# Changes to a nanobody modelled against a bacterial cytotoxin

Target, a bacterial cytotoxin: MRMARTKLFKKDYKELPKTVQGKFKKKIVLFIGDIKHPSLRVKKMKGNTGVWEASVDMFYRFTFEIHPDHYILRRIGPHDRVLRNP

Starting nanobody, numbered sequentially along the chain: QVQLQESGGGLVQAGGSLRLSCAASGTTYTFDFMGWYRQAPGKEREFVATIGIDGSTEYADSVKGRFTISRDNAKNTVYLQMNSLKPEDTAVYYCAVFRWGSANSNWDYHYWGQGTQVTVSS

The predicted pose of the binder on its target:
């Protein structure tokens, strides 16, 4: 099983505070094996077919696509920024 | 070809202990994290415990204080010591390993074992 990160995701990630980067690393553990975990708050995004969102913490989220044999991580950042540009 | 082999599952009375092992073969990678997940019949797979390359650990709230994860990087093996087992711990336990891709790669990888049954009788 694989996960792809877009160029935009990589740029977004580098701009995050180090503490948020660390929180994301912990969330990836849940994401790969327990995607329905309540702390991820996974939900399908309105107005964007095939794009989902999940929580890093109260203020930071990431977006992703689900494909049959992999995930694509699209964006990560503050909730409002991610909502405007998923 | 990364292959994961779990062992150590079985039947145990409530209050008892088991030690699970999972050896990774077909690679020389030191995984960024190794961990355990479990799935009970009719339930979704859930996180149990993870250990990072730096030795840091995380546990699901339901197992904190009872389970201990460890890893041996020389053997590419992760362990789960399960104490004070409850009937609610009954599940198939899966090990998983994760490696970040290089900076120039778009791909990160994770691999799953086949699972080992743990059954806790009352």
């Amino acid at each position: 099983m694989r996960m792809a990160r877009t160029k935009l995701f990589k740029k977004d990630y580098k701009e995050l505070p180090k503490t948020v980067q660390g929180k994301f690393k912990k969330k990836i553990v849940l994401f790969i094996g327990d995607i329905k975990h309540p702390s991820l708050r996974v939900k399908k995004m309105k107005g964007n077919t095939g794009v989902w969102e999940a929580s890093v913490d109260m203020f930071y989220r990431f977006t992703f696509e689900i494909h049959p044999d992999h995930y694509i991580l699209r964006r990560i950042g503050p909730h409002d920024r991610v909502l405007r540009n998923p | 070809q990364v292959q994961l082999q779990e062992s150590g599952g079985g039947l145990v009375q409530a209050g008892g202990s088991l030690r699970l092992s999972c050896a990774a073969s077909g690679t020389t990678y030191t995984f960024d994290f190794m961990g355990w997940y479990r799935q009970a019949p009719g339930k979704e797979r859930e996180f149990v415990a993870t250990i990072g390359i730096d030795g840091s650990t995380e546990y699901a709230d339901s197992v904190k204080g009872r389970f201990t994860i460890s890893r041996d990087n020389a053997k590419n093996t992760v362990y789960l010591q399960m104490n004070s087992l409850k009937p609610e711990d009954t599940a198939v336990y899966y090990c998983a390993v994760f490696r970040w891709g290089s900076a120039n790669s778009n791909w990160d990888y994770h691999y799953w074992g086949q699972g080992t049954q743990v059954t806790v009788s009352s």

The structures and the binding outcomes described here were all computed, and none was measured.

Variant 1. Tyr109, in the nanobody's CDR3, was changed to Leu. In the starting design, which served as the first parent, its ring lay against Arg2 of the target. Predicted affinity was essentially unchanged, and the parent was kept. The leucine found no steady partner, while small gains and losses appeared elsewhere in the interface. The contact between ring and arginine was apparently dispensable.

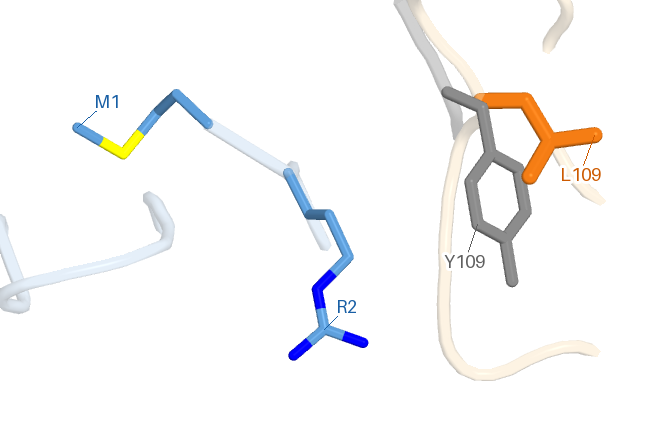
Tyr109 to Leu beside target Met1 and Arg2, with the old side chain in gray, the new one in orange and the target's residues in blue. Throughout, dashed lines are the polar contacts of just the one model drawn; the text counts only contacts that most of the models share.

Variant 2. Phe98, near the start of CDR3, was changed to Asn. The phenylalanine had rested on target Met3, in a strand, and Ile32, in a helix. Predicted binding was far weaker, so the change was discarded. The model could no longer place the nanobody with confidence, which left no new contacts to interpret. A small amide is a poor substitute for a ring between two nonpolar side chains, and the loss of that hydrophobic packing was the likely cause.

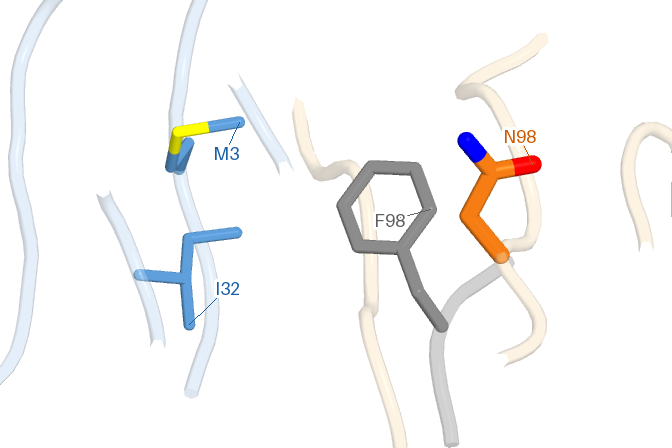
Phe98 to Asn, shown with target Met3 and Ile32.

Variant 3. Two CDR3 changes were combined, Phe98 to Leu and Asn106 to His. Phe98 had bridged target Met3 and Ile32, while Asn106 had made a backbone-to-backbone hydrogen bond with target Arg5 and a further hydrogen bond to Lys10. Predicted affinity fell, and the parent stayed. Again there was no reliable binding arrangement to inspect. Leucine may have been too small to replace the ring despite being hydrophobic, but its effect could not be separated from that of the histidine.

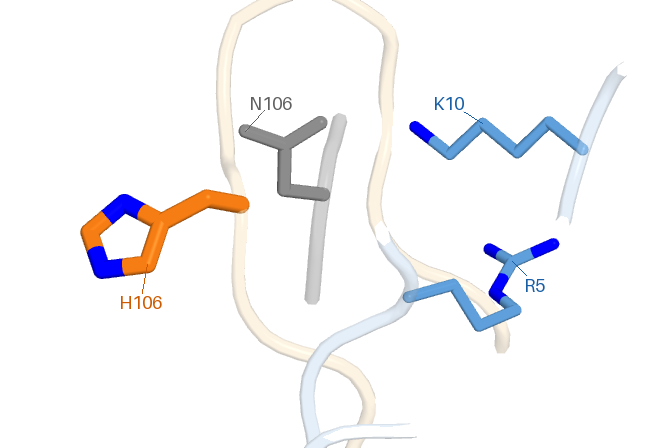
Asn106 to His, shown with target Arg5 and Lys10.

Variant 4. Trp100 to Tyr and His110 to Tyr were made together, both in CDR3. The tryptophan had touched target Arg5 and Ile28. The histidine had lain against target Met1 and Ile32, with its backbone hydrogen-bonded to that of Met1. Predicted affinity rose, and this variant became the parent. Tyr100 touched only Arg5, and Tyr110 kept the same partners and backbone bond as the histidine, so the contacts offered no clear explanation. A larger ring at 110 might have covered the nonpolar surface better, but neither change was tested alone.

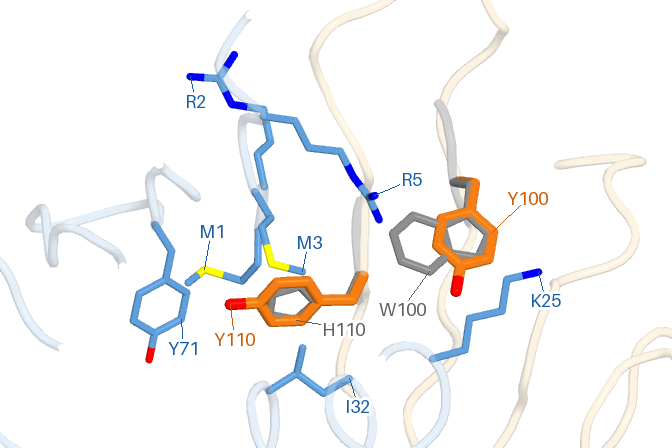
Trp100 to Tyr and His110 to Tyr, with target residues including Met1, Met3, Arg5 and Ile32.

Variant 5. In CDR2, Glu58 was changed to Met. The glutamate had lain against Lys26 on the target helix and formed a salt bridge with it. Predicted binding was stronger, and Met58 was carried forward in the new parent. The methionine still touched Lys26 and also reached Val29 and Leu30. An exposed salt bridge often contributes little because water solvates both charges well, and a flexible nonpolar chain spread over this face of the helix was probably worth more.

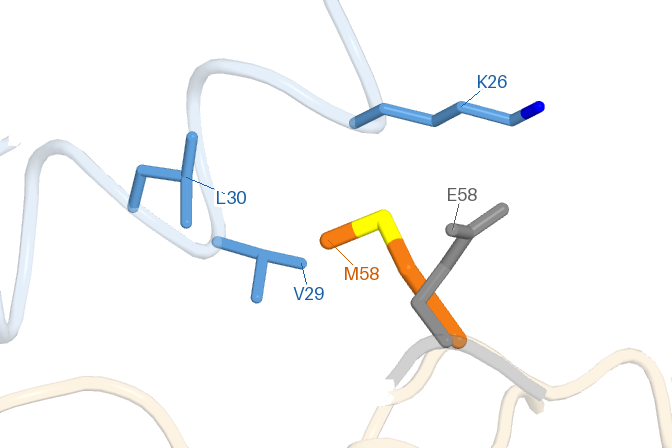
Glu58 to Met, shown with target Lys26, Val29 and Leu30.

Variant 6. Phe98 to Gln was paired with Tyr100 to Leu in CDR3. In the current parent, Phe98 sat on target Ile28 and Ile32, whereas Tyr100 only grazed Arg5 and Lys25. Predicted affinity fell sharply, and neither change was kept. The nanobody shifted on the target, with Gln98 now touching Arg2 and hydrogen-bonding to the Met3 backbone, and Leu100 lying against Met3 and Arg5. Some contacts formed elsewhere, but framework Tyr37 lost its hold on target Val29 and Gly33, and framework Glu44 no longer lay against Lys36. Given the second variant, a polar residue at 98 was the likelier culprit, although the leucine may have contributed.

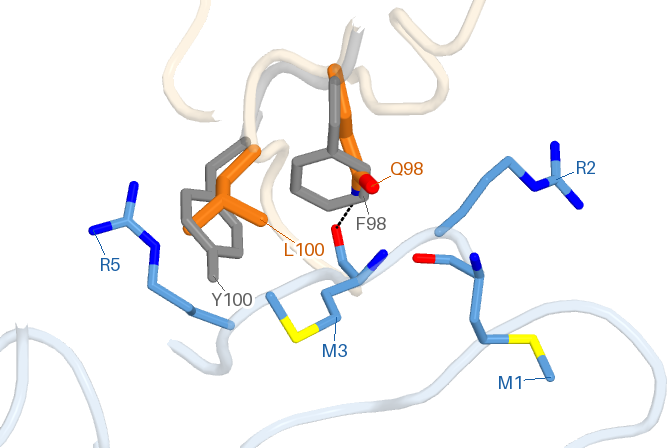
Phe98 to Gln and Tyr100 to Leu near target Met1, Arg2, Met3 and Arg5, with the old binder laid onto the new pose.

Variant 7. Asn106 in CDR3, which hydrogen-bonded to the target's Arg5 backbone and to Lys10, was changed to Val. Predicted binding was about as strong as before, and the parent was retained. Valine gave up the bond to Lys10 but preserved the one to Arg5, which needs only main-chain atoms. The asparagine's bond to the lysine therefore seemed to add little.

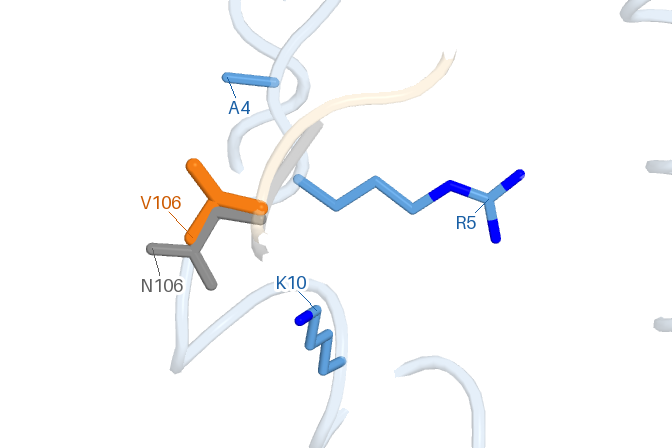
Asn106 to Val, shown with target Ala4, Arg5 and Lys10.

Variant 8. Tyr110, near the end of CDR3, was changed to Met. In this parent the tyrosine covered target Met1, Arg2, Met3 and Ile32, besides pairing its backbone with Met1. The result was much weaker predicted binding, and the tyrosine stayed. Methionine kept the backbone bond but packed only against Ile32 and Gly33. Elsewhere, nanobody Phe33 lost target Ile28 and Ile32, and nanobody Phe47 lost Val29. A broad, rigid ring spanning strand and helix probably steadied the whole interface in a way that a slender chain could not.

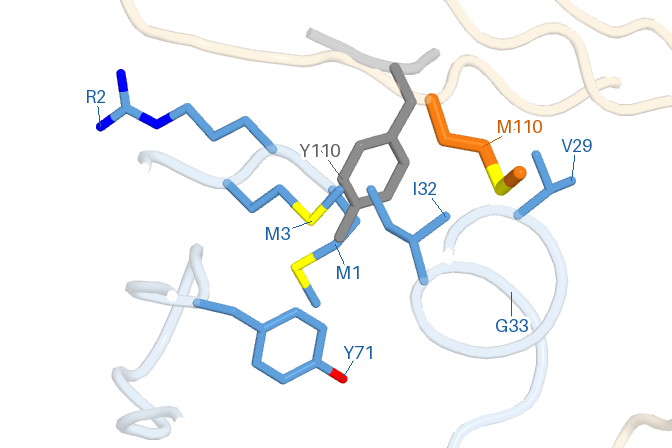
Tyr110 to Met, with target residues including Met1, Arg2, Met3, Ile32 and Gly33.

Variant 9. Asn106 was changed to Phe, placing a large ring at the CDR3 position that had bonded to target Arg5 and Lys10. Predicted affinity held level, so the parent was unchanged. Phe106 kept only the backbone bond to Arg5. Nearby, the backbone of nanobody Ala103 picked up a hydrogen bond to Lys10, and nanobody Asp108 packed against Arg5. With Asn, Val and Phe behaving alike, this position appeared to contribute mainly through its backbone.

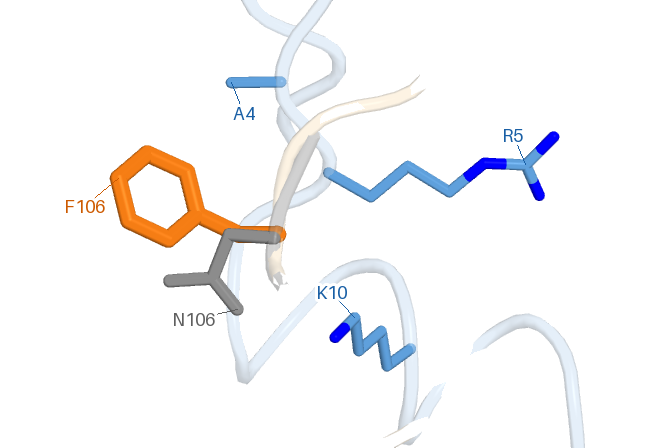
Asn106 to Phe, shown with target Ala4, Arg5 and Lys10.

Variant 10. Gly52 in CDR2, which had no steady contact with the target, was changed to Phe. Predicted affinity rose, and this variant took over as the parent. The new ring lay on target Lys26 and Val29, both of which Met58 also touched. Nanobody Tyr37 gained a contact with Ile32, and Asp108 one with Arg5. At the target's loop, however, nanobody Phe47 lost its packing and backbone bond with Asp34, while Glu44 stopped packing on Lys36 and came near the like charge of Asp34. Filling vacant space over the valine and the aliphatic stem of the lysine evidently outweighed those costs.

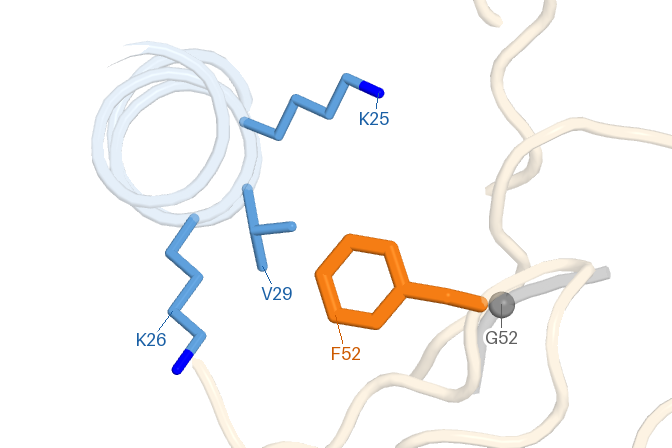
Gly52 to Phe, shown with target Lys25, Lys26 and Val29.

Variant 11. Neighbouring CDR3 residues were changed together, Tyr109 to His and Tyr110 to Arg. The first had touched target Arg2, and the second Met1, Arg2, Met3 and Ile32. Predicted binding was far weaker, and both changes were dropped. His109 made no lasting contact. Arg110 packed against Met1 and Ile32 and hydrogen-bonded to their backbones, but did not cover Arg2 or Met3, and nanobody Phe98 lost target Ile28. Since Leu had been tolerated at 109 and Met had been costly at 110, suspicion fell mainly on the arginine, which put a positive charge on a largely nonpolar patch near Arg2.

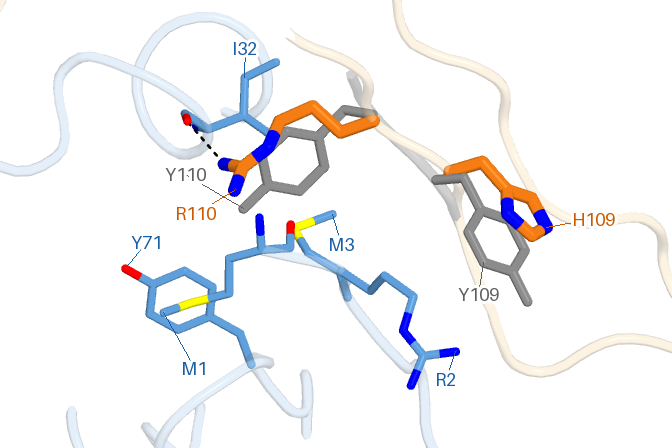
Tyr109 to His and Tyr110 to Arg, with target residues including Met1, Arg2, Met3 and Ile32.

Variant 12. Ser105 in CDR3, whose backbone hydrogen-bonded to target Lys10, was changed to Gly. There was no appreciable change in predicted affinity, and the serine was kept. Glycine made the same bond, which suggested that the serine side chain did little at the interface.

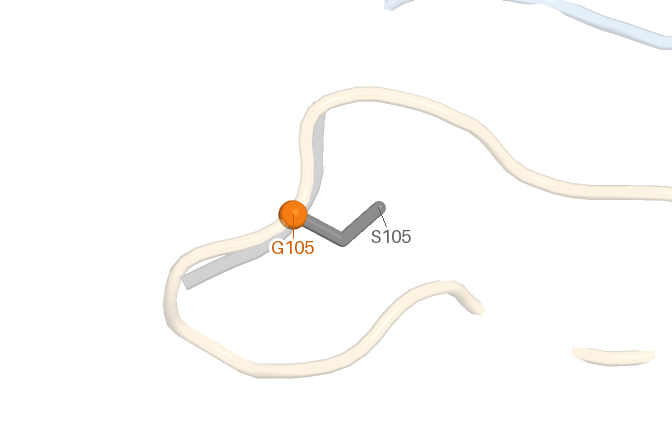
Ser105 to Gly, with no target residue close enough to be drawn.

Variant 13. Thr50 in CDR2, which rested against Val29 on the target helix, was changed to Ala. Predicted binding stayed much the same, and so the parent stood. Alanine still reached Val29. Nanobody Phe47 regained its contacts with target Asp34, while Glu44 moved away from that aspartate and packed against Lys36 again. That these repairs brought no net benefit suggested that the fine arrangement at the loop mattered little.

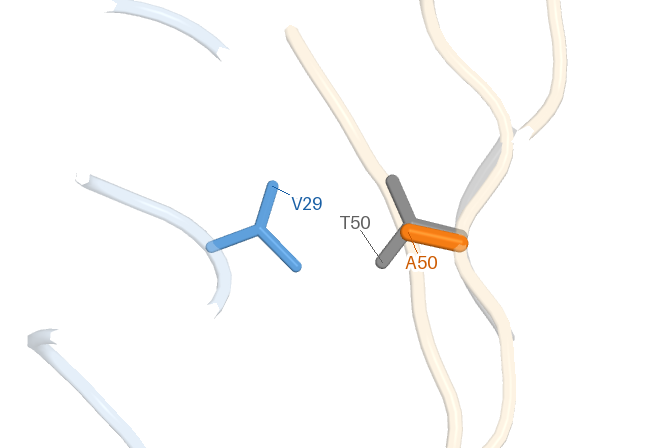
Thr50 to Ala, shown with target Val29.

Variant 14. The same Thr50, lying against target Val29, was changed to Phe. Predicted affinity fell, and the change was not adopted. The ring touched Val29 and gained no other partner. Nanobody Tyr37 exchanged its packing on target Ile32 for packing on Val29, and Asp108 no longer packed against Met3. Val29 was already surrounded by nanobody Phe33, Phe47, Phe52 and Met58, so another ring probably crowded the site.

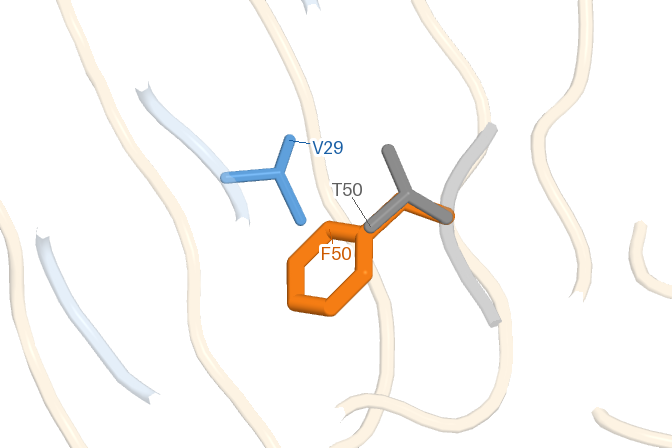
Thr50 to Phe, shown with target Val29.

Variant 15. Thr50 was changed to Val, which replaced the hydroxyl of this Val29-contacting residue with a methyl group. Predicted affinity was comparable to the parent's, and the threonine remained. Valine maintained the contact with target Val29, though nanobody Met58 lost its own. Taken together, the variants at 50 suggested that size mattered more there than polarity.

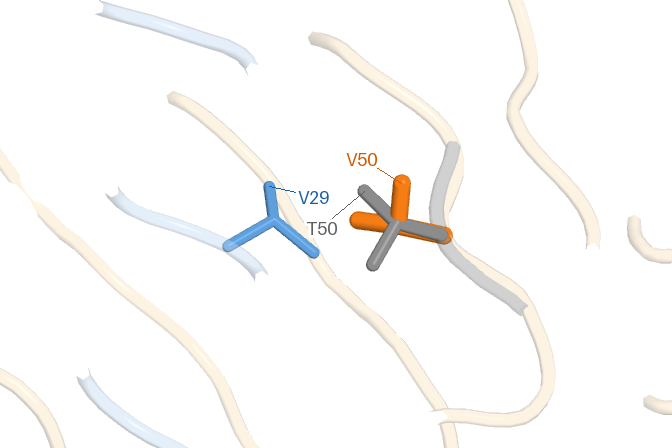
Thr50 to Val, shown with target Val29.

Variant 16. Tyr100 in CDR3, which by now only brushed target Lys25, was changed to Ile. Predicted binding was neither clearly stronger nor weaker, and the parent was retained. Isoleucine made only a glancing contact with Arg5. Nanobody Phe52 gained a contact with Lys25, and Asp108 lost its packing on Met3. Position 100 thus looked peripheral, which added to the case that Gln98 had caused the loss in the sixth variant.

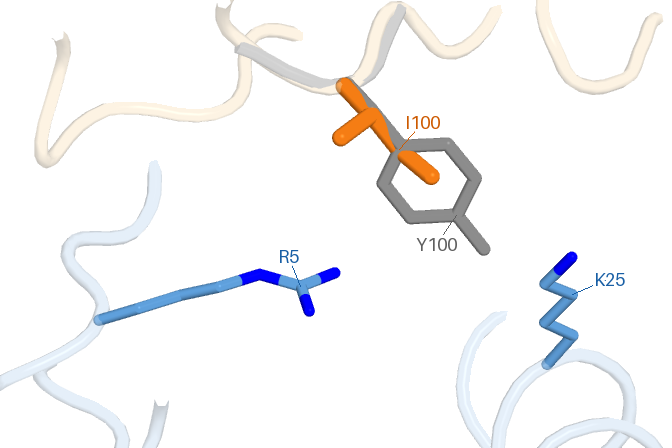
Tyr100 to Ile, shown with target Arg5 and Lys25.

The best design overall was variant 10, which carried Gly52 to Phe, Glu58 to Met, Trp100 to Tyr and His110 to Tyr. Its predicted binding was far stronger than that of the starting nanobody, and its interface was modelled with confidence.

Final sequence: QVQLQESGGGLVQAGGSLRLSCAASGTTYTFDFMGWYRQAPGKEREFVATIFIDGSTMYADSVKGRFTISRDNAKNTVYLQMNSLKPEDTAVYYCAVFRYGSANSNWDYYYWGQGTQVTVSS

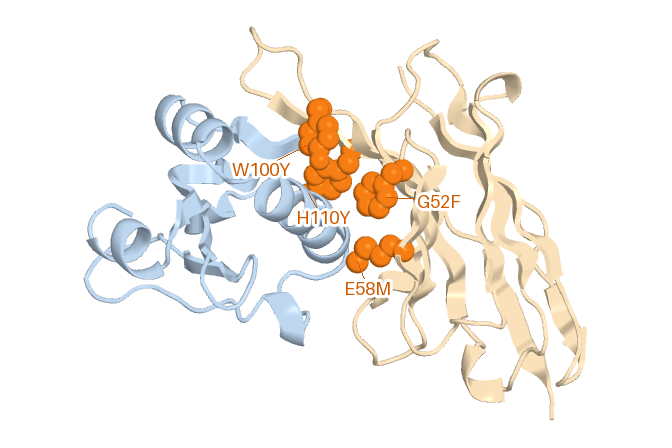
The whole final complex, with the target in pale blue, the binder in pale orange and the side chains that differ from the start as orange spheres.

The predictions favored a binder that covered the nonpolar face of the target helix, around Ile28, Val29, Leu30 and Ile32, while pairing with the backbone of the strand from Met1 to Arg5. Where helix and strand met, they favored aromatic rings at nanobody positions 98 and 110, here Phe and Tyr. Around target Lys26 and Val29, they favored Phe at 52, a flexible hydrophobic Met at 58 in preference to a salt bridge, and a small residue such as Thr, Ala or Val at 50. Nanobody Phe33, Tyr37 and Phe47 on the helix, and Trp107 and Asp108 on the strand, also carried the modelled interface but were never varied. Positions 100, 105, 106 and 109 tolerated the single changes tried, with 105 and 106 apparently binding mainly through their backbones. On this computed evidence, the things to avoid were losing the ring at 98 or 110, especially to a polar or charged side chain, and adding bulk at 50.